User: The target is the MGS-like domain of the carbamoyl phosphate synthase large chain from Caldanaerobacter subterraneus subsp. tengcongensis.

Target sequence: LKIPKKGKILLSIAERDFQEAVSLVEKLQSLGYEIYATYRTGKYFSLMGIHANIMSLDHAIKLLKNGYFDAVVNTPTKGKKPDNAGFKLRRTAVEYRIPLFTSIDTIKAALNAVSKVNVNGLSVLSMNEYQEIQKDNVKNLVL

Starting minibinder: QDLSNVSPEIRGRYILQFLRLEPEVDDDDPDAQERYFGPAGRARIRAFRRFVAENPSGDAEPAELEAYLDAA

Here is the predicted structure of the unmutated complex.
């Protein structure tokens, strides 16, 4: 089992999670992932000086349907505010079986679990251990 | 503007102040691209980044950021 060296991650993050998302994005970029964001999240990353590939919601949905992204990180907004973009992203990711993380903590945990298996270049993982890790980390994923 | 000399915590505090000054639109809104990345939106991002670079210690008051953005 081996962590992919490269992947394409779409982020669309609620404001309350923006600061926590910075450390996540920096970690993902250090591991070689390409970072994509819809406009609101892209503005936040631009304010932070974080490079991301920024795109419209409509374009992101087309790419999701075509299997372009390896994962989606979308945290829902809180309160009575509409979350039309978030709803569309979550529904599309589920429908097209794209891994979906709805909190910063869950994707961080998934990355840490894979890293523990690969520590010190001794990355031997039995199929049973891999399946147990995947079961523990499945939230909104449909496999 | 190089923000690498400003800690993530200080940048984050200024960003929260900045976000309080701007109404947000959902990304499904047809005006989202123009609102966030039209010429005025980009100019405000550049002004914000300049302000942060000029105030790396985090001591600036929220009103100073607002005045800076209004003047830019």
């Amino acid at each position: 089992l081996k962590i992919p060296k490269k992947g394409k991650i779409l982020l669309s993050i609620a404001e309350r999670d923006f600061q926590e998302a910075v450390s996540l994005v920096e970690k993902l970029q250090s591991l070689g992932y390409e970072i994509y964001a819809t406009y609101r999240t892209g503005k936040y990353f631009s304010l932070m000086g974080i490079h991301a590939n920024i795109m419209s919601l409509d374009h992101a949905i087309k790419l999701l349907k075509n299997g372009y992204f390896d994962a989606v990180v979308n945290t829902p907004t809180k309160g009575k505010k509409p979350d039309n973009a978030g709803f569309k992203l979550r529904r599309t990711a589920v429908e097209y079986r794209i891994p979906l993380f709805t909190s910063i903590d869950t994707i961080k945990a998934a990355l840490n679990a894979v890293s523990k298996v690969n520590v010190n270049g001794l990355s031997v993982l039995s199929m049973n251990e891999y399946q147990e890790i995947q079961k523990d980390n499945v939230k909104n994923l449909v496999l | 503007q190089d923000l690498s000399n400003v800690s993530p915590e200080i940048r984050g505090r200024y960003i929260l102040q900045f976000l309080r000054l701007e109404p947000e639109v959902d990304d499904d809104d047809p005006d989202a691209q123009e609102r966030y990345f039209g010429p005025a939106g980009r100019a405000r991002i550049r002004a914000f980044r300049r302000f942060v670079a000029e105030n790396p210690s985090g001591d600036a008051e929220p009103a100073e950021l607002e005045a800076y953005l209004d003047a830019a």

Advisor: Every structure here, like every gain, loss or tie in binding, is a computed estimate rather than a measurement.

User: What does L3Y do? The binder's Leu3, in a loop, only grazes the target's Leu47 and Met48.

Advisor: It is predicted to boost binding, so this variant becomes the running best. Tyr3 rests against Leu47 and hydrogen-bonds to its backbone. The larger side chain probably reaches a surface that leucine hardly uses.

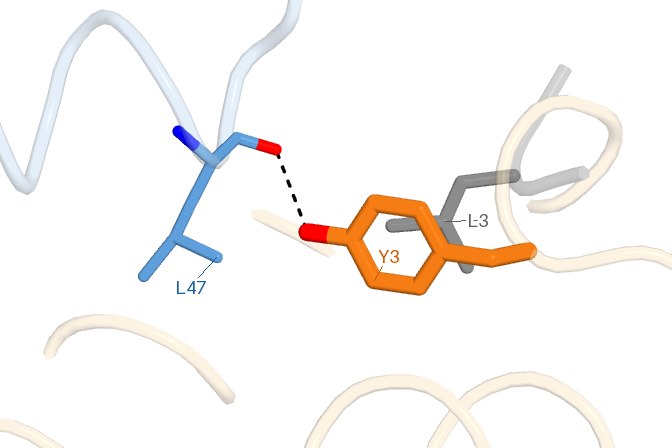
L3Y beside target Leu47, with the old binder overlaid on the new pose; close-ups show old side chains in gray, new ones in orange and target residues in blue. These views use one predicted model apiece and draw its polar contacts as dashes; the discussion ignores those that don't recur across predictions.

User: What about I15F with D28G? Ile15, in the binder's first helix, contacts the target's Tyr44, Leu47 and Met48. Asp28, in a loop, touches target Leu57 and forms a salt bridge with Lys88.

Advisor: The variant is predicted to bind far more weakly. Phe15 keeps those neighbors and adds target Phe18, while Gly28 loses the salt bridge. Crowding by the ring or loss of the charge could be responsible.

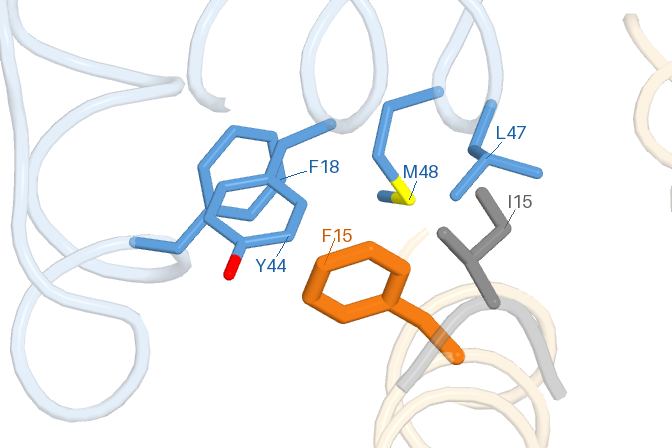
I15F with target Phe18, Tyr44, Leu47 and Met48.

User: And D27E? The binder's loop residue Asp27 lies against target Tyr39.

Advisor: Predicted binding falls sharply, and no reliable pose emerges. The charge is unchanged, so the extra length may be the problem.

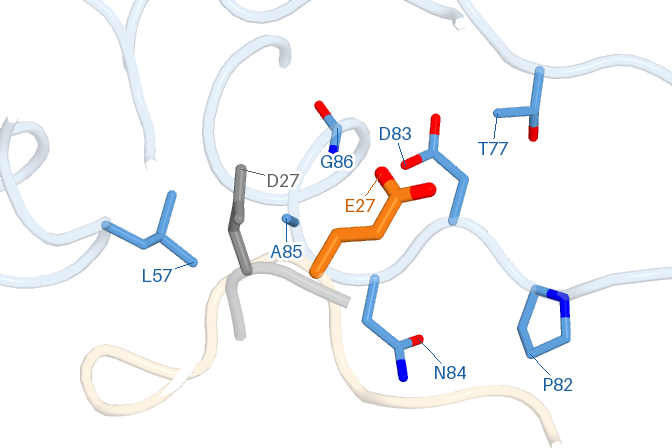
D27E overlaid on the earlier pose, near target Leu57, Asn84 and Ala85.

User: How do F18D and L19E fare? In the binder's first helix, Phe18 touches target Lys43 and Leu47, and Leu19 touches target Phe18, Lys43 and Tyr44.

Advisor: They are predicted to diminish binding greatly, leaving the placement uncertain. Burying carboxylates against a largely hydrophobic patch is probably costly, even with Lys43 nearby.

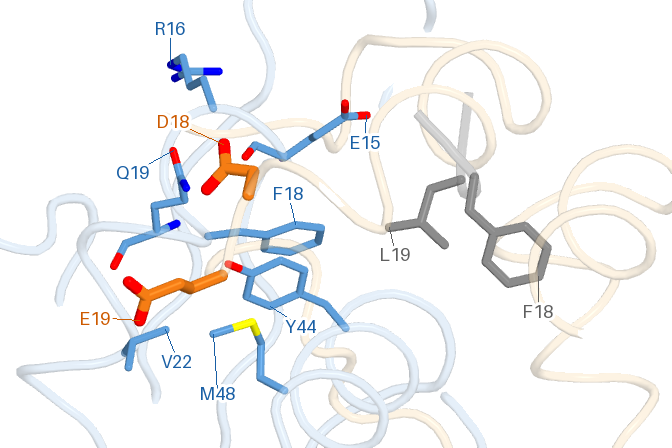
L19E and F18D overlaid on the earlier pose, near target Glu15, Phe18 and Tyr44.

User: Take I15D with E22R. Binder Ile15 sits against target Tyr44, Leu47 and Met48, and the loop's Glu22 pairs with target Lys43.

Advisor: Much weaker binding is predicted, without a dependable pose. Aspartate brings charge to a greasy surface and arginine may repel Lys43, so either could be at fault.

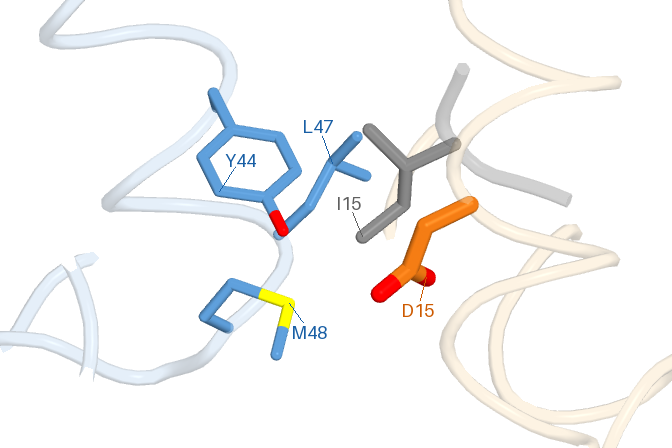
I15D with target Tyr44, Leu47 and Met48.

User: What about D28L alone? Binder Asp28 has its Leu57 contact and Lys88 salt bridge on the target.

Advisor: This change is predicted to diminish binding severely, and the model cannot place the binder with confidence. Aspartate's charge, or its effect on loop shape, seems more useful here than a hydrophobic side chain.

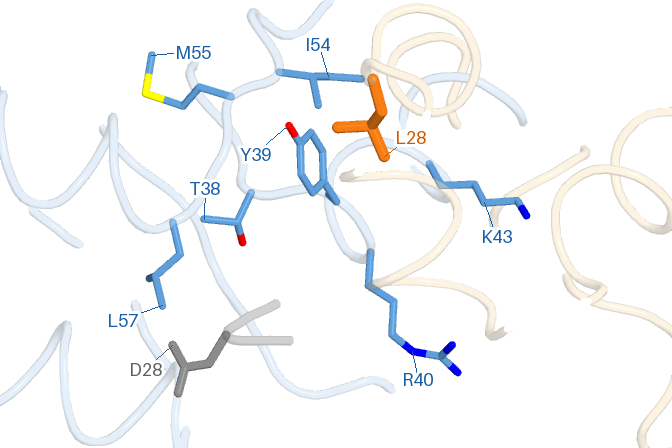
D28L overlaid on the earlier pose, near target Tyr39, Arg40 and Leu57.

User: And R20L with F37L? Binder Arg20, in the first helix, forms a salt bridge with target Glu15. Phe37, in the second, touches target Tyr39 and Ile54.

Advisor: The pair is predicted to bind more weakly. Leu20 has no lasting contact and Leu37 just brushes Tyr39. Both the charge pair and the aromatic packing disappear, and either loss may matter.

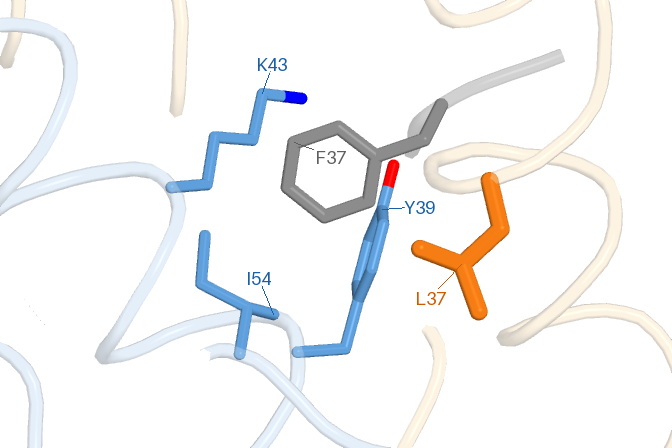
F37L with target Tyr39, Lys43 and Ile54.

User: What do L19F and D26V do? Binder Leu19 meets target Phe18, Lys43 and Tyr44, while the loop's Asp26 makes no consistent contact.

Advisor: A large drop in binding is predicted. Phe19 additionally reaches target Arg40 and Leu47, and Val26 stays unengaged. The pose shifts, and binder Arg11 loses its hydrogen bond to the target's Met48 backbone. The ring may push the helix aside, though valine could also disturb the loop.

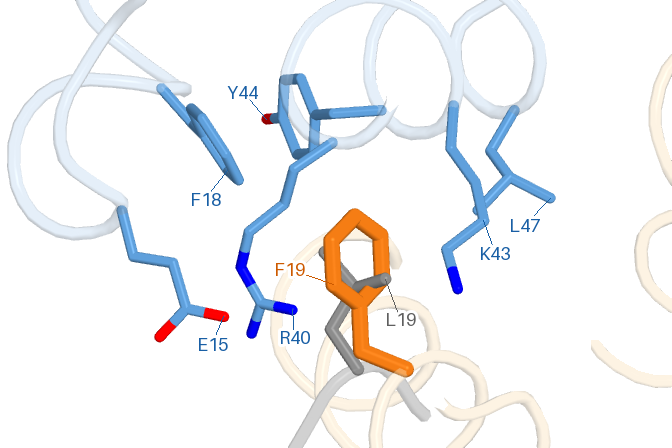
L19F with target Phe18, Arg40, Lys43, Tyr44 and Leu47.

User: Suppose L19R is combined with D27E. Binder Leu19 again starts against target Phe18, Lys43 and Tyr44, and Asp27 against Tyr39.

Advisor: That variant is predicted to bind much more weakly. Arg19 pairs with target Glu15, but leaves Phe18 and Lys43, and binder Arg20 loses its own Glu15 bridge. Glu27 hydrogen-bonds to target Ser12 and Thr38 and pairs with Arg40. These plausible contacts don't explain the drop, but D27E also does poorly alone.

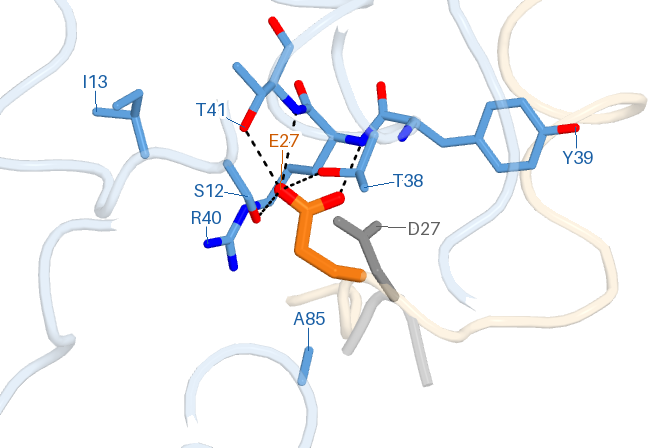
D27E with target Ser12, Thr38, Tyr39, Arg40 and Ala85.

User: How about L16F with F48Y? Binder Leu16, in the first helix, touches target Glu15 and Tyr44. Phe48, in the third, touches target Leu47.

Advisor: They are predicted to diminish binding heavily, with no trustworthy pose. Added bulk at 16 or a hydroxyl at 48 might upset the fit or the fold.

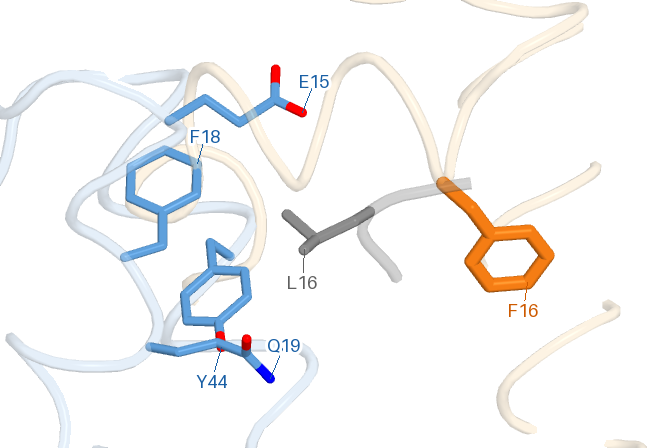
L16F overlaid on the earlier pose, near target Glu15, Phe18, Gln19 and Tyr44.

User: And S4R with I15A? The binder's loop residue Ser4 has no regular partner, while Ile15 contacts target Tyr44, Leu47 and Met48.

Advisor: This variant is predicted to bind more tightly and becomes the running best, retaining Tyr3. Arg4 hydrogen-bonds to the backbone of target Gly49. Ala15 still touches Tyr44 and Leu47, and binder Leu19 now reaches Leu47 too. Alanine may let the helix settle closer, but the credit could also belong to arginine.

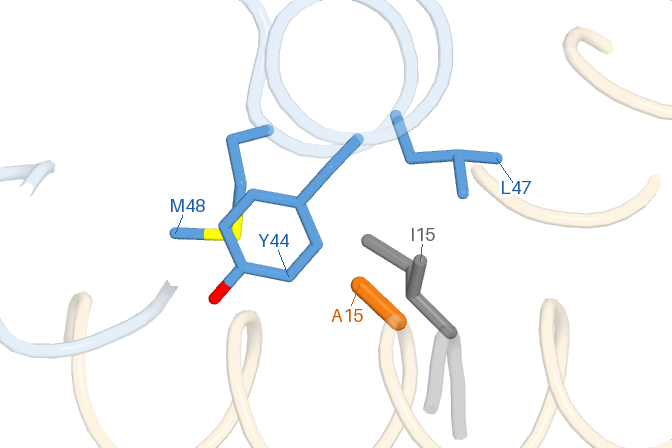
I15A with target Tyr44, Leu47 and Met48.

User: What about G12A with A15V, both in the binder's first helix? Gly12 skims target Gln19, Tyr44 and Met48, and Ala15 touches Tyr44 and Leu47.

Advisor: Together they are predicted to diminish binding. Ala12 contacts Gln19 and Met48, and Val15 gains no partners, while binder Arg4 loses its Gly49 hydrogen bond. A preference for less bulk at 15 would fit, though it isn't isolated.

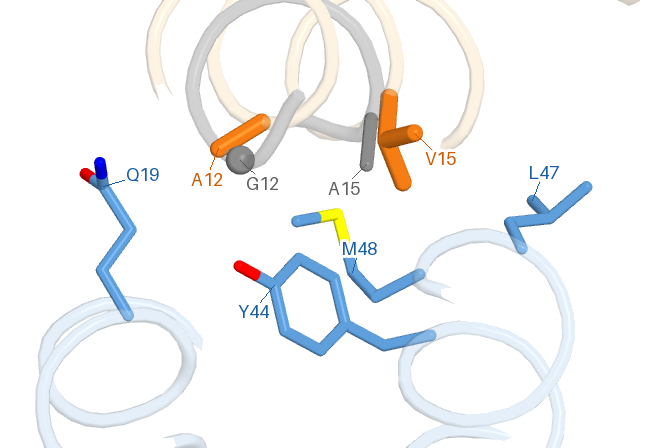
A15V and G12A with target Gln19, Tyr44, Leu47 and Met48.

User: Consider Y3R with Q33M. Binder Tyr3 now lies against target Gly49, and Gln33, in the second helix, hydrogen-bonds to target Tyr39.

Advisor: Weaker binding is predicted. Arg3 finds no stable partner, Met33 touches Tyr39 without the hydrogen bond, and binder Arg4 and Arg11 lose their bonds to the target backbone. Losing the tyrosine may loosen this end, though Met33 could contribute.

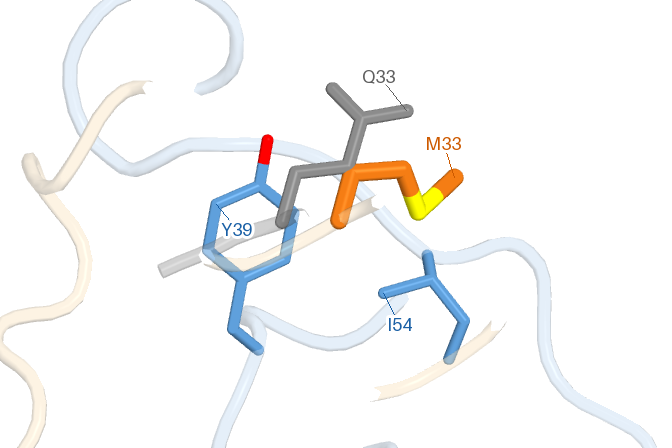
Q33M with target Tyr39 and Ile54.

User: What happens with R4V and I45A? Binder Arg4 bonds to target Gly49, and Ile45, in the third helix, contacts target Lys43 and Leu47.

Advisor: Predicted binding is about the same, so the running best stands. Val4 disengages and Ala45 makes only glancing contact. Binder Glu22 loses its bridge to Lys43, while the backbone of binder Gly41 bonds to that lysine, perhaps compensating.

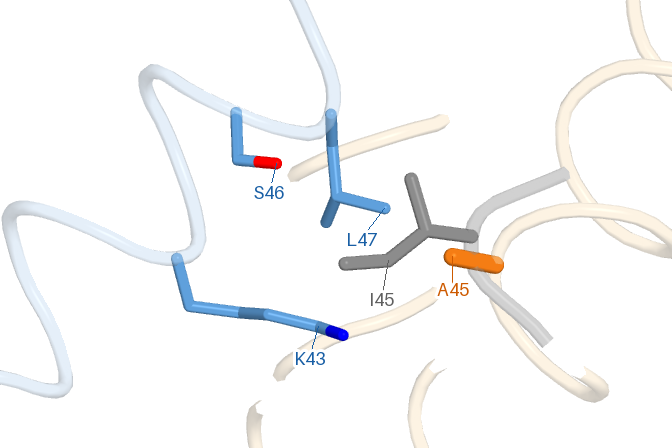
I45A with target Lys43, Ser46 and Leu47.

User: And A15Y with F37S? Binder Ala15 touches target Tyr44 and Leu47, and Phe37 now touches Lys43 and Ile54.

Advisor: The variant is predicted to bind far more weakly. Tyr15 gains no partners, binder Leu16 loses target Glu15 and Phe18, and Ser37 scarcely reaches Tyr39. Crowding at 15 and a gap at 37 are both plausible causes.

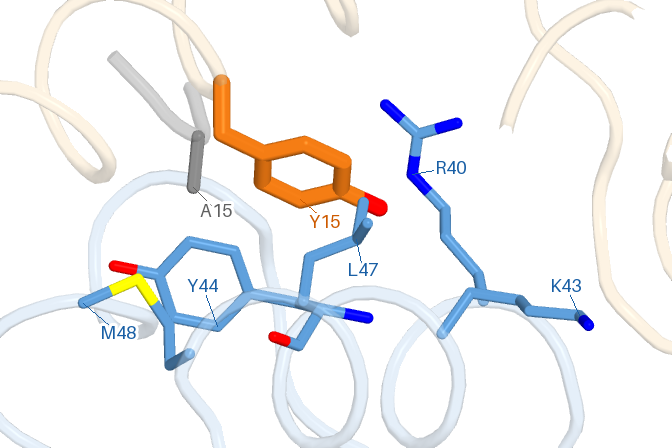
A15Y with target Tyr44, Leu47 and Met48.

User: What about G12N with L16M? Binder Gly12 lightly contacts target Gln19, Tyr44 and Met48, and Leu16 meets Glu15, Phe18, Gln19 and Tyr44.

Advisor: Binding is predicted to be essentially unchanged, and neither change is kept. Asn12 hydrogen-bonds to Gln19 and Tyr44, while Met16 retains only Glu15 and Tyr44. Gains and losses may cancel.

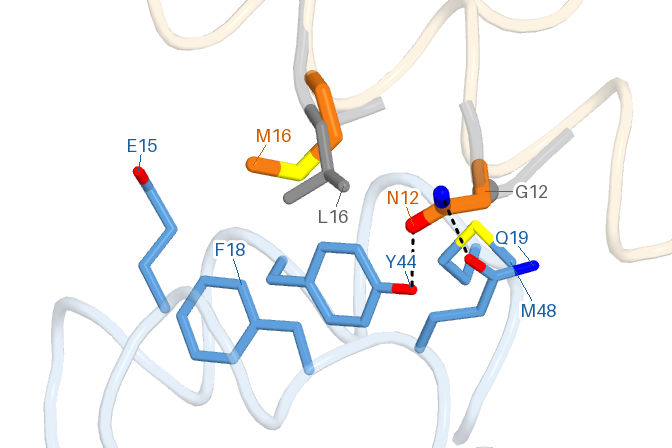
L16M and G12N with target Glu15, Phe18, Gln19, Tyr44 and Met48.

User: How do Q33R and I45T fare? Binder Gln33 hydrogen-bonds to target Tyr39, and Ile45 rests against target Lys43 and Leu47.

Advisor: They are predicted to boost binding, giving a new running best. Arg33 lies against Tyr39 without the hydrogen bond. Thr45 keeps Leu47 and hydrogen-bonds to Lys43, as does the binder's Gly41 backbone, although the Glu22 bridge is lost. Threonine plausibly suits this mixed site, offering a hydroxyl to lysine and a methyl to leucine, but Arg33 may share the credit.

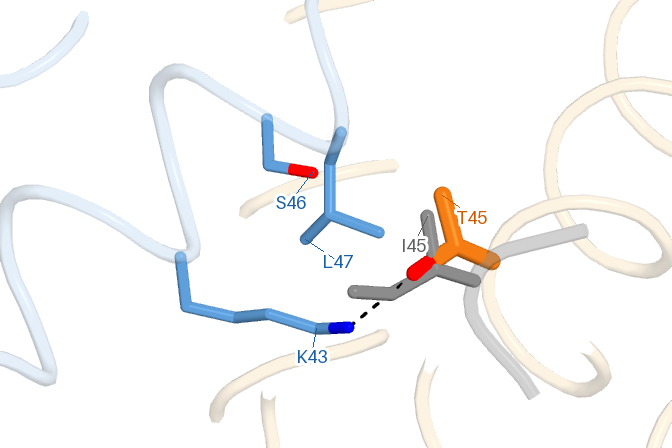
I45T with target Lys43, Ser46 and Leu47.

User: Which design is best overall?

Advisor: That last variant, carrying L3Y, S4R, I15A, Q33R and I45T. It is predicted to bind far more tightly than the start, with a confidently modelled interface.

Final sequence: QDYRNVSPEIRGRYALQFLRLEPEVDDDDPDARERYFGPAGRARTRAFRRFVAENPSGDAEPAELEAYLDAA

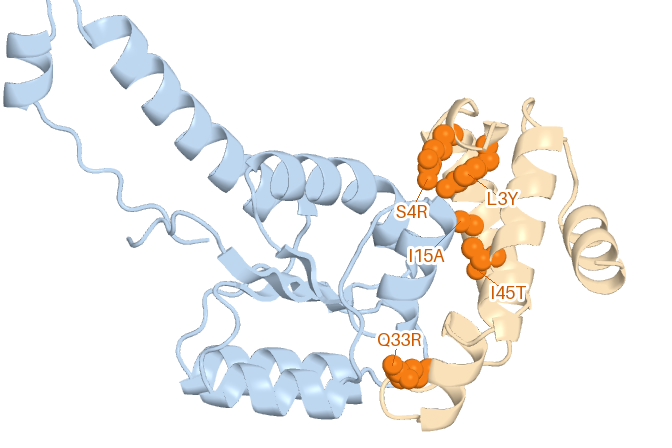
The final complex, with the target pale blue, the binder pale orange and side chains that differ from the start as orange spheres.

User: So what does this target want from a binder?

Advisor: The predictions favor hydrophobic cover for the target's Phe18, Tyr44 and Leu47, supplied by a small residue at binder position 15, leucines at 16 and 19, and phenylalanines at 18 and 48. The binder's Tyr36 and Phe37 provide aromatic packing around target Tyr39 and Lys43, with Arg33 also against Tyr39.

Polar contacts surround this core. Binder Thr45 bonds to target Lys43, Arg20 pairs with Glu15, Glu24 pairs with Lys81, and Arg11 and Arg49 bond to the target backbone. The clearest single-change evidence favors aspartate at binder positions 27 and 28, which sit by target Thr38 and Leu57 in the final model. It also favors tyrosine at 3, though that contact does not persist.

The predictions argue against lengthening Asp27 or replacing Asp28 with leucine. Less certainly, since the changes come in pairs, they disfavor charge at binder positions 15, 18 and 19, aromatic rings at 15, 16 and 19, and shrinking Phe37.